# Designing a minibinder for a putative pterin-4-alpha-carbinolamine dehydratase

Target, a bacterial putative pterin-4-alpha-carbinolamine dehydratase: MSKLSESEVAELLTALTDWELDPESGAIVRHLEFPTFADAIQFVNRVAQDADDHDHHPDIDIRYRRLKVALISHDVGGLTKRDSRMARLIDEQVRRSGM

Starting binder: YDRYRLRQVESLRFLMNTPGFRARLEPAINGWEFDIIKARDLKLPRPFTVRVRRVDSEDYREYKLKDWDSVIDLVRRYAENNY

The predicted pose of the binder on its target:
């Protein structure tokens, strides 16, 4: 899977409006907050299942009810189509959580 | 009440197959904050790093642990002890 060019990343971000590029890491990042810790944990477990199913895992930082979810393809040191696919799956899980 | 927090932490077991995992346990448990970091290299014998500190302290204790059960045991010991 090849690393996306700068123009491809820009196009990706126009479609993934809830995600931001982190210039320090090169990852795309989404911040989330849930009504309760249990809701956040349930969401994380659903994302983990999708990640296992697609063999592509985000970096997940959990602080009580707040999450920082980051996607990057570490094997190529940048973003790939695997990251955009996972971002869309994560967005769907957000919609299913009623956020 | 710390029992509910421990059960929630234990539910993160599925994330242990996720190489980029990190959890910071907030609010503090029995006055201790926990920062749990799993190394991406699954070949390491002790891939879990747990940093434990008092809420208002800059000093922390660091533990390198072999598996999730060891992480849970550590958190439980701090949650259940009164000193």
């Amino acid at each position: 899977m090849s690393k996306l060019s700068e123009s491809e990343v820009a196009e990706l971000l126009t479609a993934l409006t809830d995600w931001e590029l982190d210039p320090e890491s090169g990852a795309i990042v989404r911040h989330l907050e849930f009504p309760t810790f249990a809701d956040a944990i349930q969401f994380v477990n659903r994302v983990a299942q999708d990640a296992d199913d697609h063999d592509h895992h985000p970096d997940i930082d959990i602080r009580y009810r707040r999450l920082k979810v980051a996607l990057i393809s570490h094997d190529v040191g940048g973003l790939t189509k695997r990251d955009s696919r996972m971002a869309r799956l994560i967005d769907e899980q957000v919609r299913r959580s009623g956020m | 009440y710390d029992r509910y927090r421990l059960r929630q932490v234990e539910s993160l077991r599925f994330l242990m197959n996720t190489p980029g995992f990190r959890a910071r346990l907030e609010p503090a448990i029995n006055g201790w904050e926990f920062d749990i970091i799993k190394a991406r290299d699954l070949k390491l014998p002790r891939p879990f790093t747990v940093r434990v500190r008092r809420v208002d302290s800059e000093d922390y204790r660091e533990y390198k642990l072999k598996d999730w059960d060891s992480v849970i045991d550590l958190v439980r010991r701090y949650a259940e002890n009164n000193y």

All structures and binding effects here are computational predictions, not experimental measurements.

## Step 1: Glu26Lys

Does Glu26Lys cost us anything in binding, compared with the template (the best design so far, here the starting binder)?

Prediction: Yes, binding weakens. Glu26, in the binder's first strand, only grazes target Arg63, Tyr64 and Arg66. With lysine, the binder cannot be placed reliably on the target. Such faint contacts do not explain the loss.

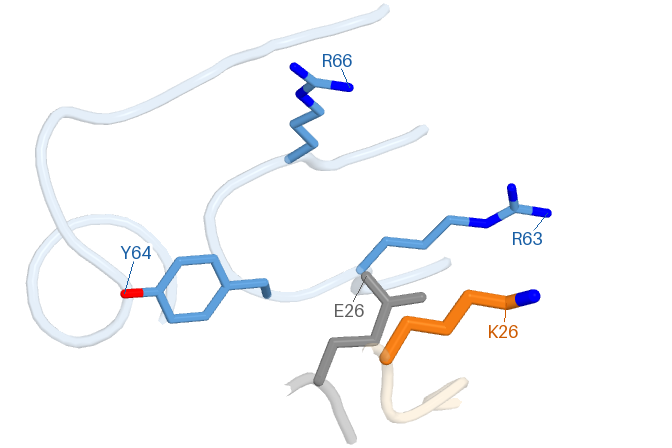
Glu26Lys near target Arg63, Tyr64 and Arg66, with the old side chain gray, the new one orange and target residues blue. The close-ups each come from a single predicted structure, whose polar contacts are dashed; the discussion ignores those that don't recur across predictions.

## Step 2: Ala23Gly and Ala79Val

True or false: the Ala23Gly, Ala79Val variant would outperform the template.

Prediction: True, and it becomes the template. Gly23, in the first strand, gives up alanine's packing on target Ile62, while position 79, in the second helix, makes no lasting target contact either way. Binder Phe14 gains target Ala48, and binder Pro19 leaves target His57. Neither substitution can be credited alone.

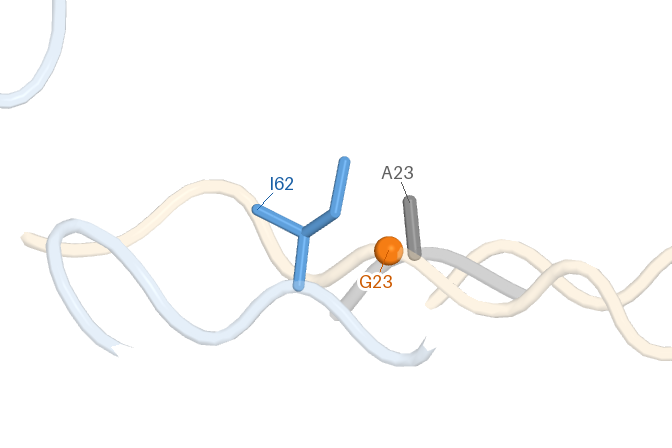
Ala23Gly beside target Ile62.

## Step 3: Ser11Phe and Phe21Glu

If Ser11Phe and Phe21Glu went into the binder, would the complex be more or less stable?

Prediction: Much less stable, with no dependable binding arrangement. In the template, Ser11 of the first helix hydrogen-bonds to target Asn45, and loop residue Phe21 brushes target Ile60. A bulky ring at the polar contact, or a charge beside isoleucine, could be responsible.

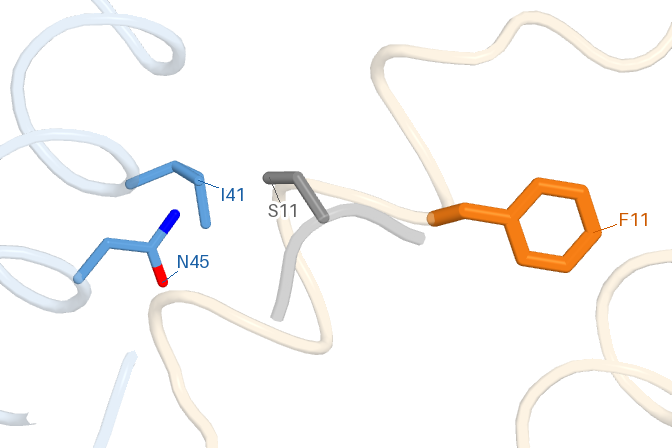
Ser11Phe near target Ile41 and Asn45, with the variant laid onto the template's pose.

## Step 4: Pro27Val

If we make Pro27Val, do we lose affinity?

Prediction: No, we gain a great deal, and this becomes the template. Pro27, in the first strand, has no lasting target contact, whereas Val27 packs against target Phe37. Binder Glu26 gains a backbone hydrogen bond with target Tyr64, to which binder Arg5 now also hydrogen-bonds. Valine suits strands and has the backbone NH that proline lacks, so it probably helps extend the pairing between binder and target strands.

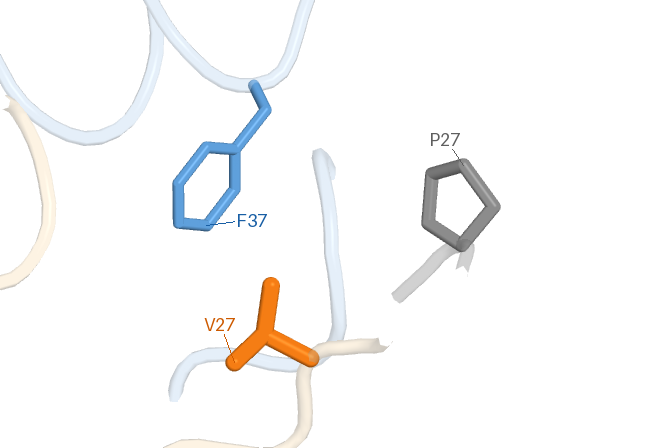
Pro27Val beside target Phe37, with the old binder laid onto the new pose.

## Step 5: Leu15Gly and Arg40Glu

Does the Leu15Gly, Arg40Glu variant gain or lose affinity against the template?

Prediction: It loses affinity. Gly15 drops leucine's contact with target Ala48, and binder Ser11 loses a hydrogen bond to target Asn45. Loop position 40 touches target His74 with either side chain. Glycine may loosen the first helix, though the charge reversal could contribute.

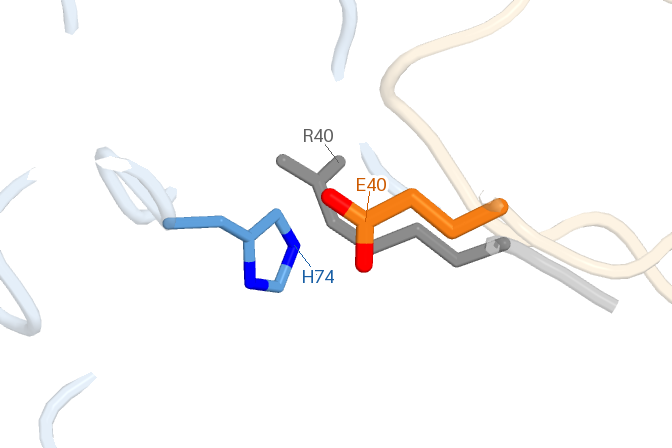
Arg40Glu beside target His74.

## Step 6: Arg5Phe and Glu26Tyr

Statement: Arg5Phe with Glu26Tyr would impair recognition of the target. True?

Prediction: Not true; recognition stays about steady. Phe5, in the first helix, keeps target Phe37 but loses Tyr64. Tyr26 gives up the salt bridge to target Arg63 and the backbone bond with Tyr64, yet packs against both. New packing may offset the lost polar contacts.

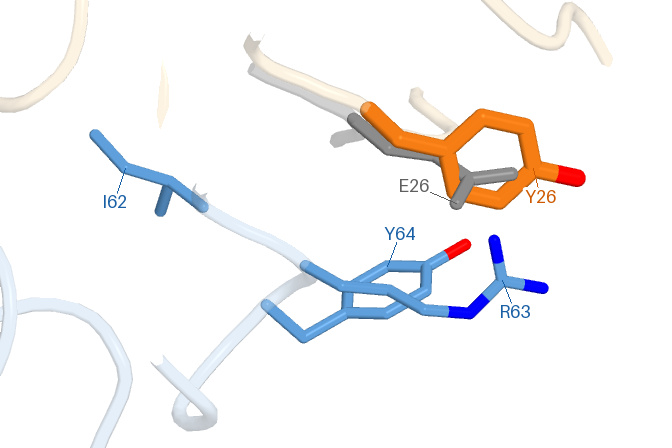
Glu26Tyr near target Ile62, Arg63 and Tyr64.

## Step 7: Leu12Arg and Glu26Met

Do Leu12Arg and Glu26Met cost us anything in binding?

Prediction: Yes, heavily, and no reliable placement emerges. In the template, Leu12 of the first helix sits against target Ile41 and Val44, while Glu26 pairs with the target strand. Since step 6 tolerates losing glutamate's salt bridge, a charge forced into the hydrophobic patch is the likelier cause.

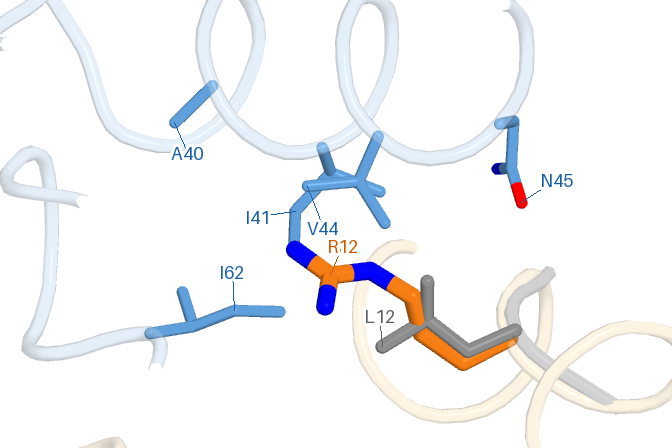
Leu12Arg among target Ala40, Ile41, Val44, Asn45 and Ile62, with the variant laid onto the template's pose.

## Step 8: Val9Tyr and Leu15Met

True or false: the Val9Tyr, Leu15Met variant would outperform the template.

Prediction: False, it would fall far behind. Tyr9 keeps valine's contact with target Phe37, and Met15 reaches target Ile60 as well as Ala48. However, binder Gln8 leaves target Ile41, binder Leu25 leaves target Phe37, and binder Glu26 loses its backbone bond with target Tyr64. The altered helix face may push neighboring contacts apart.

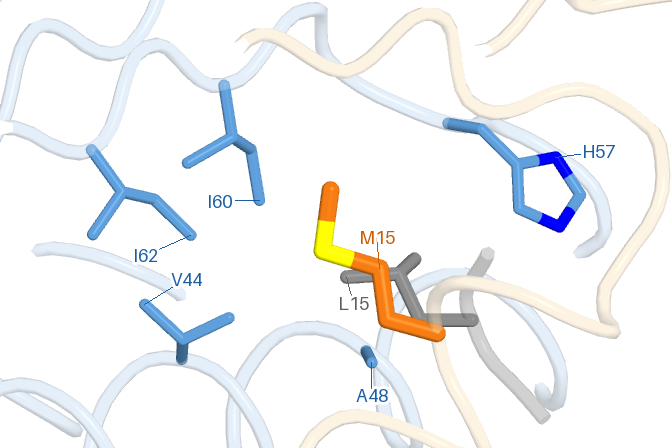
Leu15Met among target Val44, Ala48, His57, Ile60 and Ile62.

## Step 9: Gly23Glu and Glu26Ser

With Gly23Glu and Glu26Ser, would the complex be more or less stable?

Prediction: Far less stable, with no trustworthy arrangement. In the template, Gly23 lies just by target Ile60, and Glu26 makes backbone bonds with target Ile62 and Tyr64 and a salt bridge with Arg63. Glutamate may sit poorly beside isoleucine, or serine may be too short to pack on Arg63.

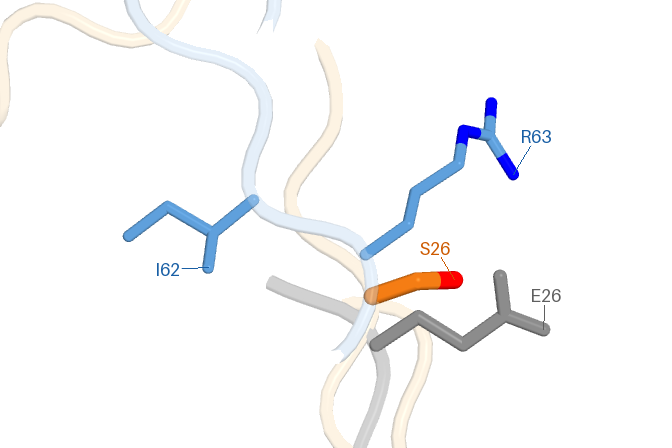
Glu26Ser near target Ile62 and Arg63, with the variant laid onto the template's pose.

## Step 10: Phe21Asn and Arg22Val

If we make Phe21Asn and Arg22Val, do we lose affinity?

Prediction: No, affinity is roughly kept. Asn21 retains target His57 and trades Ile60 for packing and a hydrogen bond at Pro58. Val22 preserves the backbone bond with target Ile60 and adds contact with Asp59, while binder Leu15 leaves target Ala48. Pairing through the backbone probably makes position 22 forgiving.

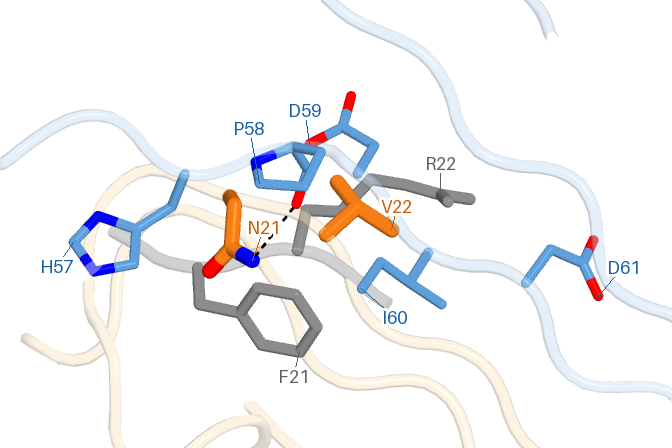
Phe21Asn and Arg22Val near target His57, Pro58, Asp59, Ile60 and Asp61.

## Step 11: Gly23Ala and Ile37Thr

Does the Gly23Ala, Ile37Thr variant gain or lose affinity?

Prediction: It gains affinity and becomes the template. The restored Ala23 only grazes target Ile60, as glycine does, and binder position 37, in the second strand, has no lasting target contact before or after. Target Tyr64 exchanges binder Arg5 for Ala28. These shifts do not clearly explain the gain or assign it to either substitution.

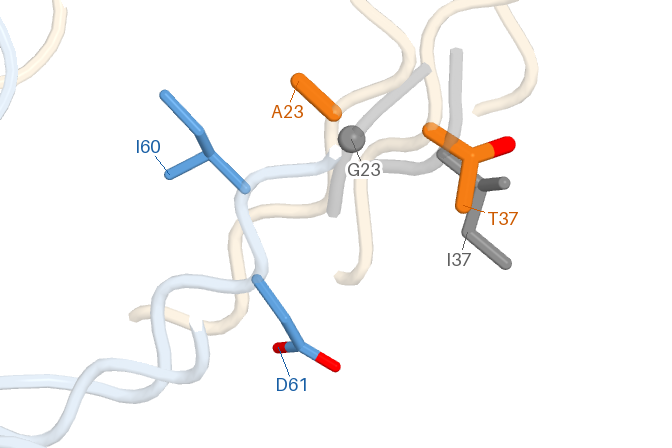
Gly23Ala and Ile37Thr, with target Ile60 and Asp61.

## Step 12: Val27Pro and Ala28Pro

Statement: Val27Pro with Ala28Pro would impair recognition. True?

Prediction: True, severely. Val27 packs on target Phe37 and Tyr64, and Ala28 touches Tyr64 and hydrogen-bonds to it through the backbone. Neither proline keeps a lasting contact, and binder Gln8 and Phe21 also lose packing. Mirroring step 4, proline probably disrupts this end of the strand.

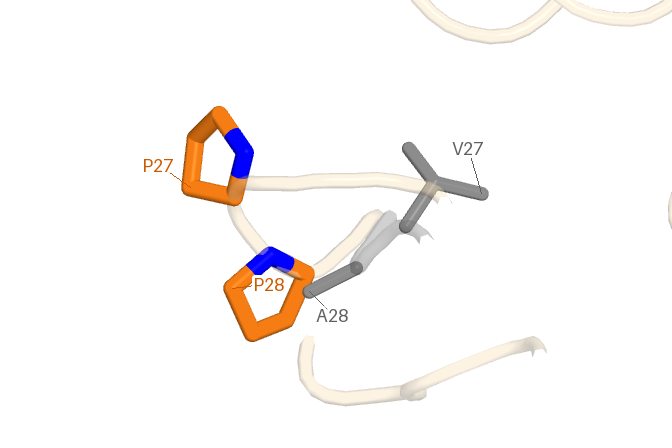
Val27Pro and Ala28Pro, with the old binder laid onto the new pose and no target residue close enough to draw.

## Step 13: Ser11Asp and Pro19Asn

Do Ser11Asp and Pro19Asn cost us anything in binding?

Prediction: No real cost; binding holds. Asp11 keeps the backbone hydrogen bond to target Asn45 but loses the side-chain one, which therefore seems dispensable. Loop position 19 only skims target His57 with either residue.

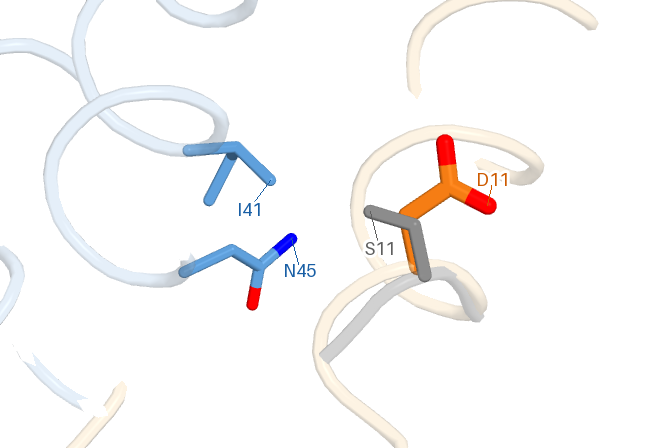
Ser11Asp near target Ile41 and Asn45.

## Step 14: Leu12Phe and Pro19Glu

True or false: the Leu12Phe, Pro19Glu variant would outperform the template.

Prediction: False, it would underperform. Phe12 keeps leucine's contacts with target Ile41, Val44 and Ile62 and adds Asn45. Glu19 loses proline's faint touch on target His57, and binder Ala28 stops packing on target Tyr64. The ring may crowd a site that fits leucine, although Glu19 could share the blame.

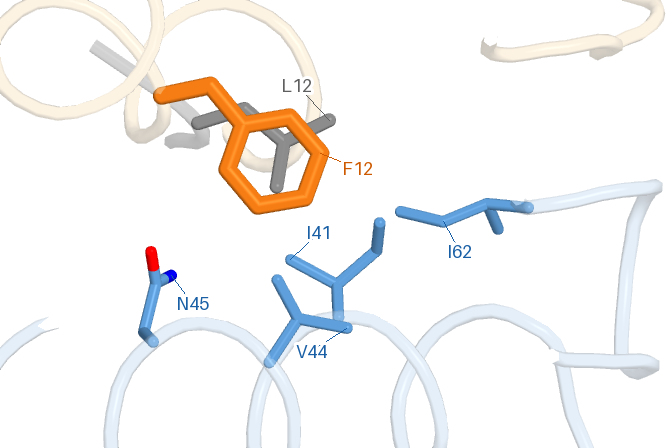
Leu12Phe among target Ile41, Val44, Asn45 and Ile62.

## Step 15: Ala28Arg and Glu33Asp

With Ala28Arg and Glu33Asp, would the complex be more or less stable?

Prediction: About equally stable. Arg28 loses alanine's hydrogen bond and packing with target Tyr64, and Asp33, in the second strand, loses a marginal contact there. This suggests that position 28 matters less than position 27.

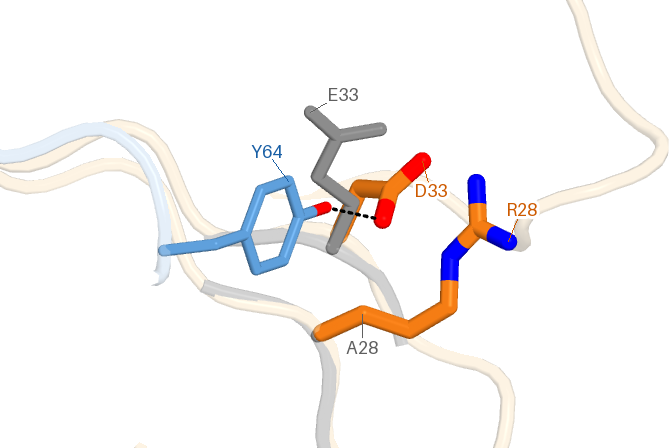
Ala28Arg and Glu33Asp near target Tyr64.

## Step 16: Ala23Ile and Arg40Met

If we make Ala23Ile and Arg40Met, do we lose affinity?

Prediction: No, it stays about level. Ile23 packs properly on target Ile60, but binder Phe21 leaves that residue and binder Leu12 leaves target Val44 and Ile62. Met40 touches target His74 without arginine's hydrogen bond. The added bulk seems to redistribute packing without improving it.

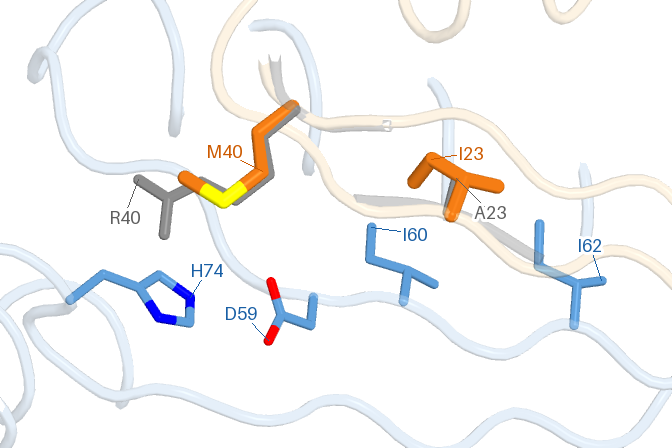
Arg40Met and Ala23Ile with target Asp59, Ile60, Ile62 and His74.

## Step 17: Arg22Asn and Glu26Arg

Does the Arg22Asn, Glu26Arg variant gain or lose affinity?

Prediction: Neither; affinity is essentially conserved. Asn22 adds a hydrogen bond to target Asp59. Arg26 forms a salt bridge with target Asp61, perhaps offsetting its closeness to the like-charged Arg63. Both positions keep their backbone pairing, so a positive charge at 26 is not necessarily harmful.

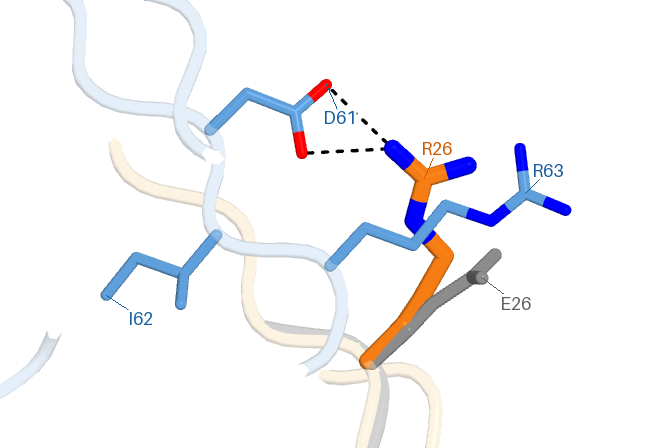
Glu26Arg near target Asp61, Ile62 and Arg63.

## Step 18: Tyr4Glu and Arg22Ala

Statement: Tyr4Glu with Arg22Ala would impair recognition. True?

Prediction: Not true; recognition hardly changes. Glu4, early in the first helix, gives up tyrosine's contact with target Ala38. Ala22 still touches target Asp59 and pairs with Ile60, again suggesting that the backbone does the work here.

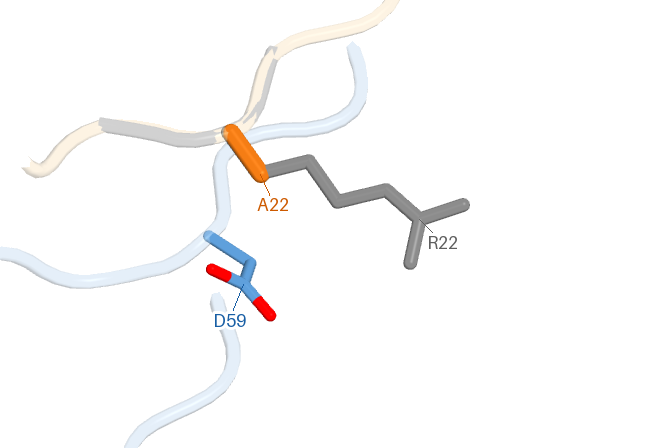
Arg22Ala beside target Asp59.

## Step 19: Leu12Tyr and Arg24Ala

Do Leu12Tyr and Arg24Ala cost us anything in binding?

Prediction: Yes, the loss is large. Tyr12 adds target Phe37 to leucine's contacts, but binder Gln8, Phe14 and Leu15 lose target Ala38, Asp52 and Ala48, respectively. Ala24 keeps its backbone bonds with target Ile60 and Ile62 and removes a like charge near Arg63. An oversized ring displacing the helix is thus the likelier, though unproven, cause.

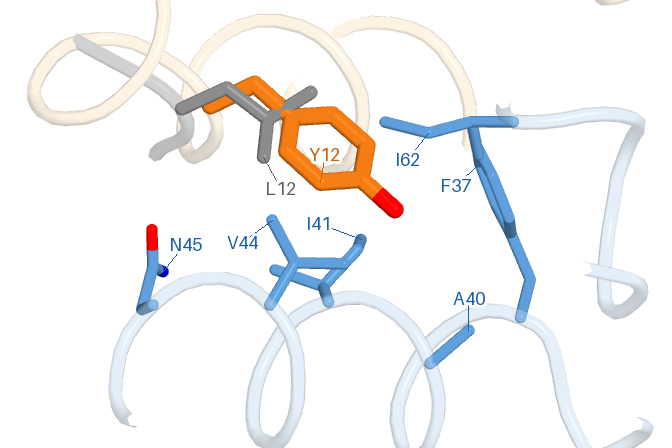
Leu12Tyr among target Phe37, Ala40, Ile41, Val44, Asn45 and Ile62.

## The resulting design

The best design is the template from step 11, carrying Pro27Val, Ile37Thr and Ala79Val. It is predicted to bind far better than the starting binder, with a confidently modelled interface.

Final binder: YDRYRLRQVESLRFLMNTPGFRARLEVAINGWEFDITKARDLKLPRPFTVRVRRVDSEDYREYKLKDWDSVIDLVRRYVENNY

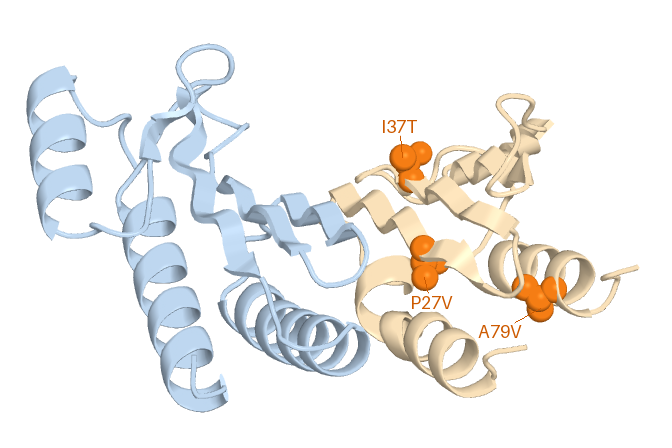
The final complex, with the target pale blue, the binder pale orange and side chains that differ from the start as orange spheres.

## What this target wants

The predictions favor a binder strand, positions 22 to 28, paired through its backbone with target Ile60, Ile62 and Tyr64. Valine at 27, against target Phe37, gives the clearest benefit. Position 22 accepts varied side chains, 23 takes small or hydrophobic ones, and 26 accepts glutamate, tyrosine or arginine in the combinations tried.

They also favor a snug hydrophobic helix face: binder Val9 on target Phe37, Leu12 on Ile41, Val44 and Ile62, and Leu15 on Ala48. Small polar residues suit binder position 11, opposite target Asn45, and phenylalanine or asparagine suits loop position 21, near target His57.

The predictions argue against proline at binder position 27. More tentatively, because these substitutions come in pairs, they disfavor charge or aromatic bulk at 12, large rings at 9 and 11, glycine or methionine at 15, and glutamate at 21 or 23.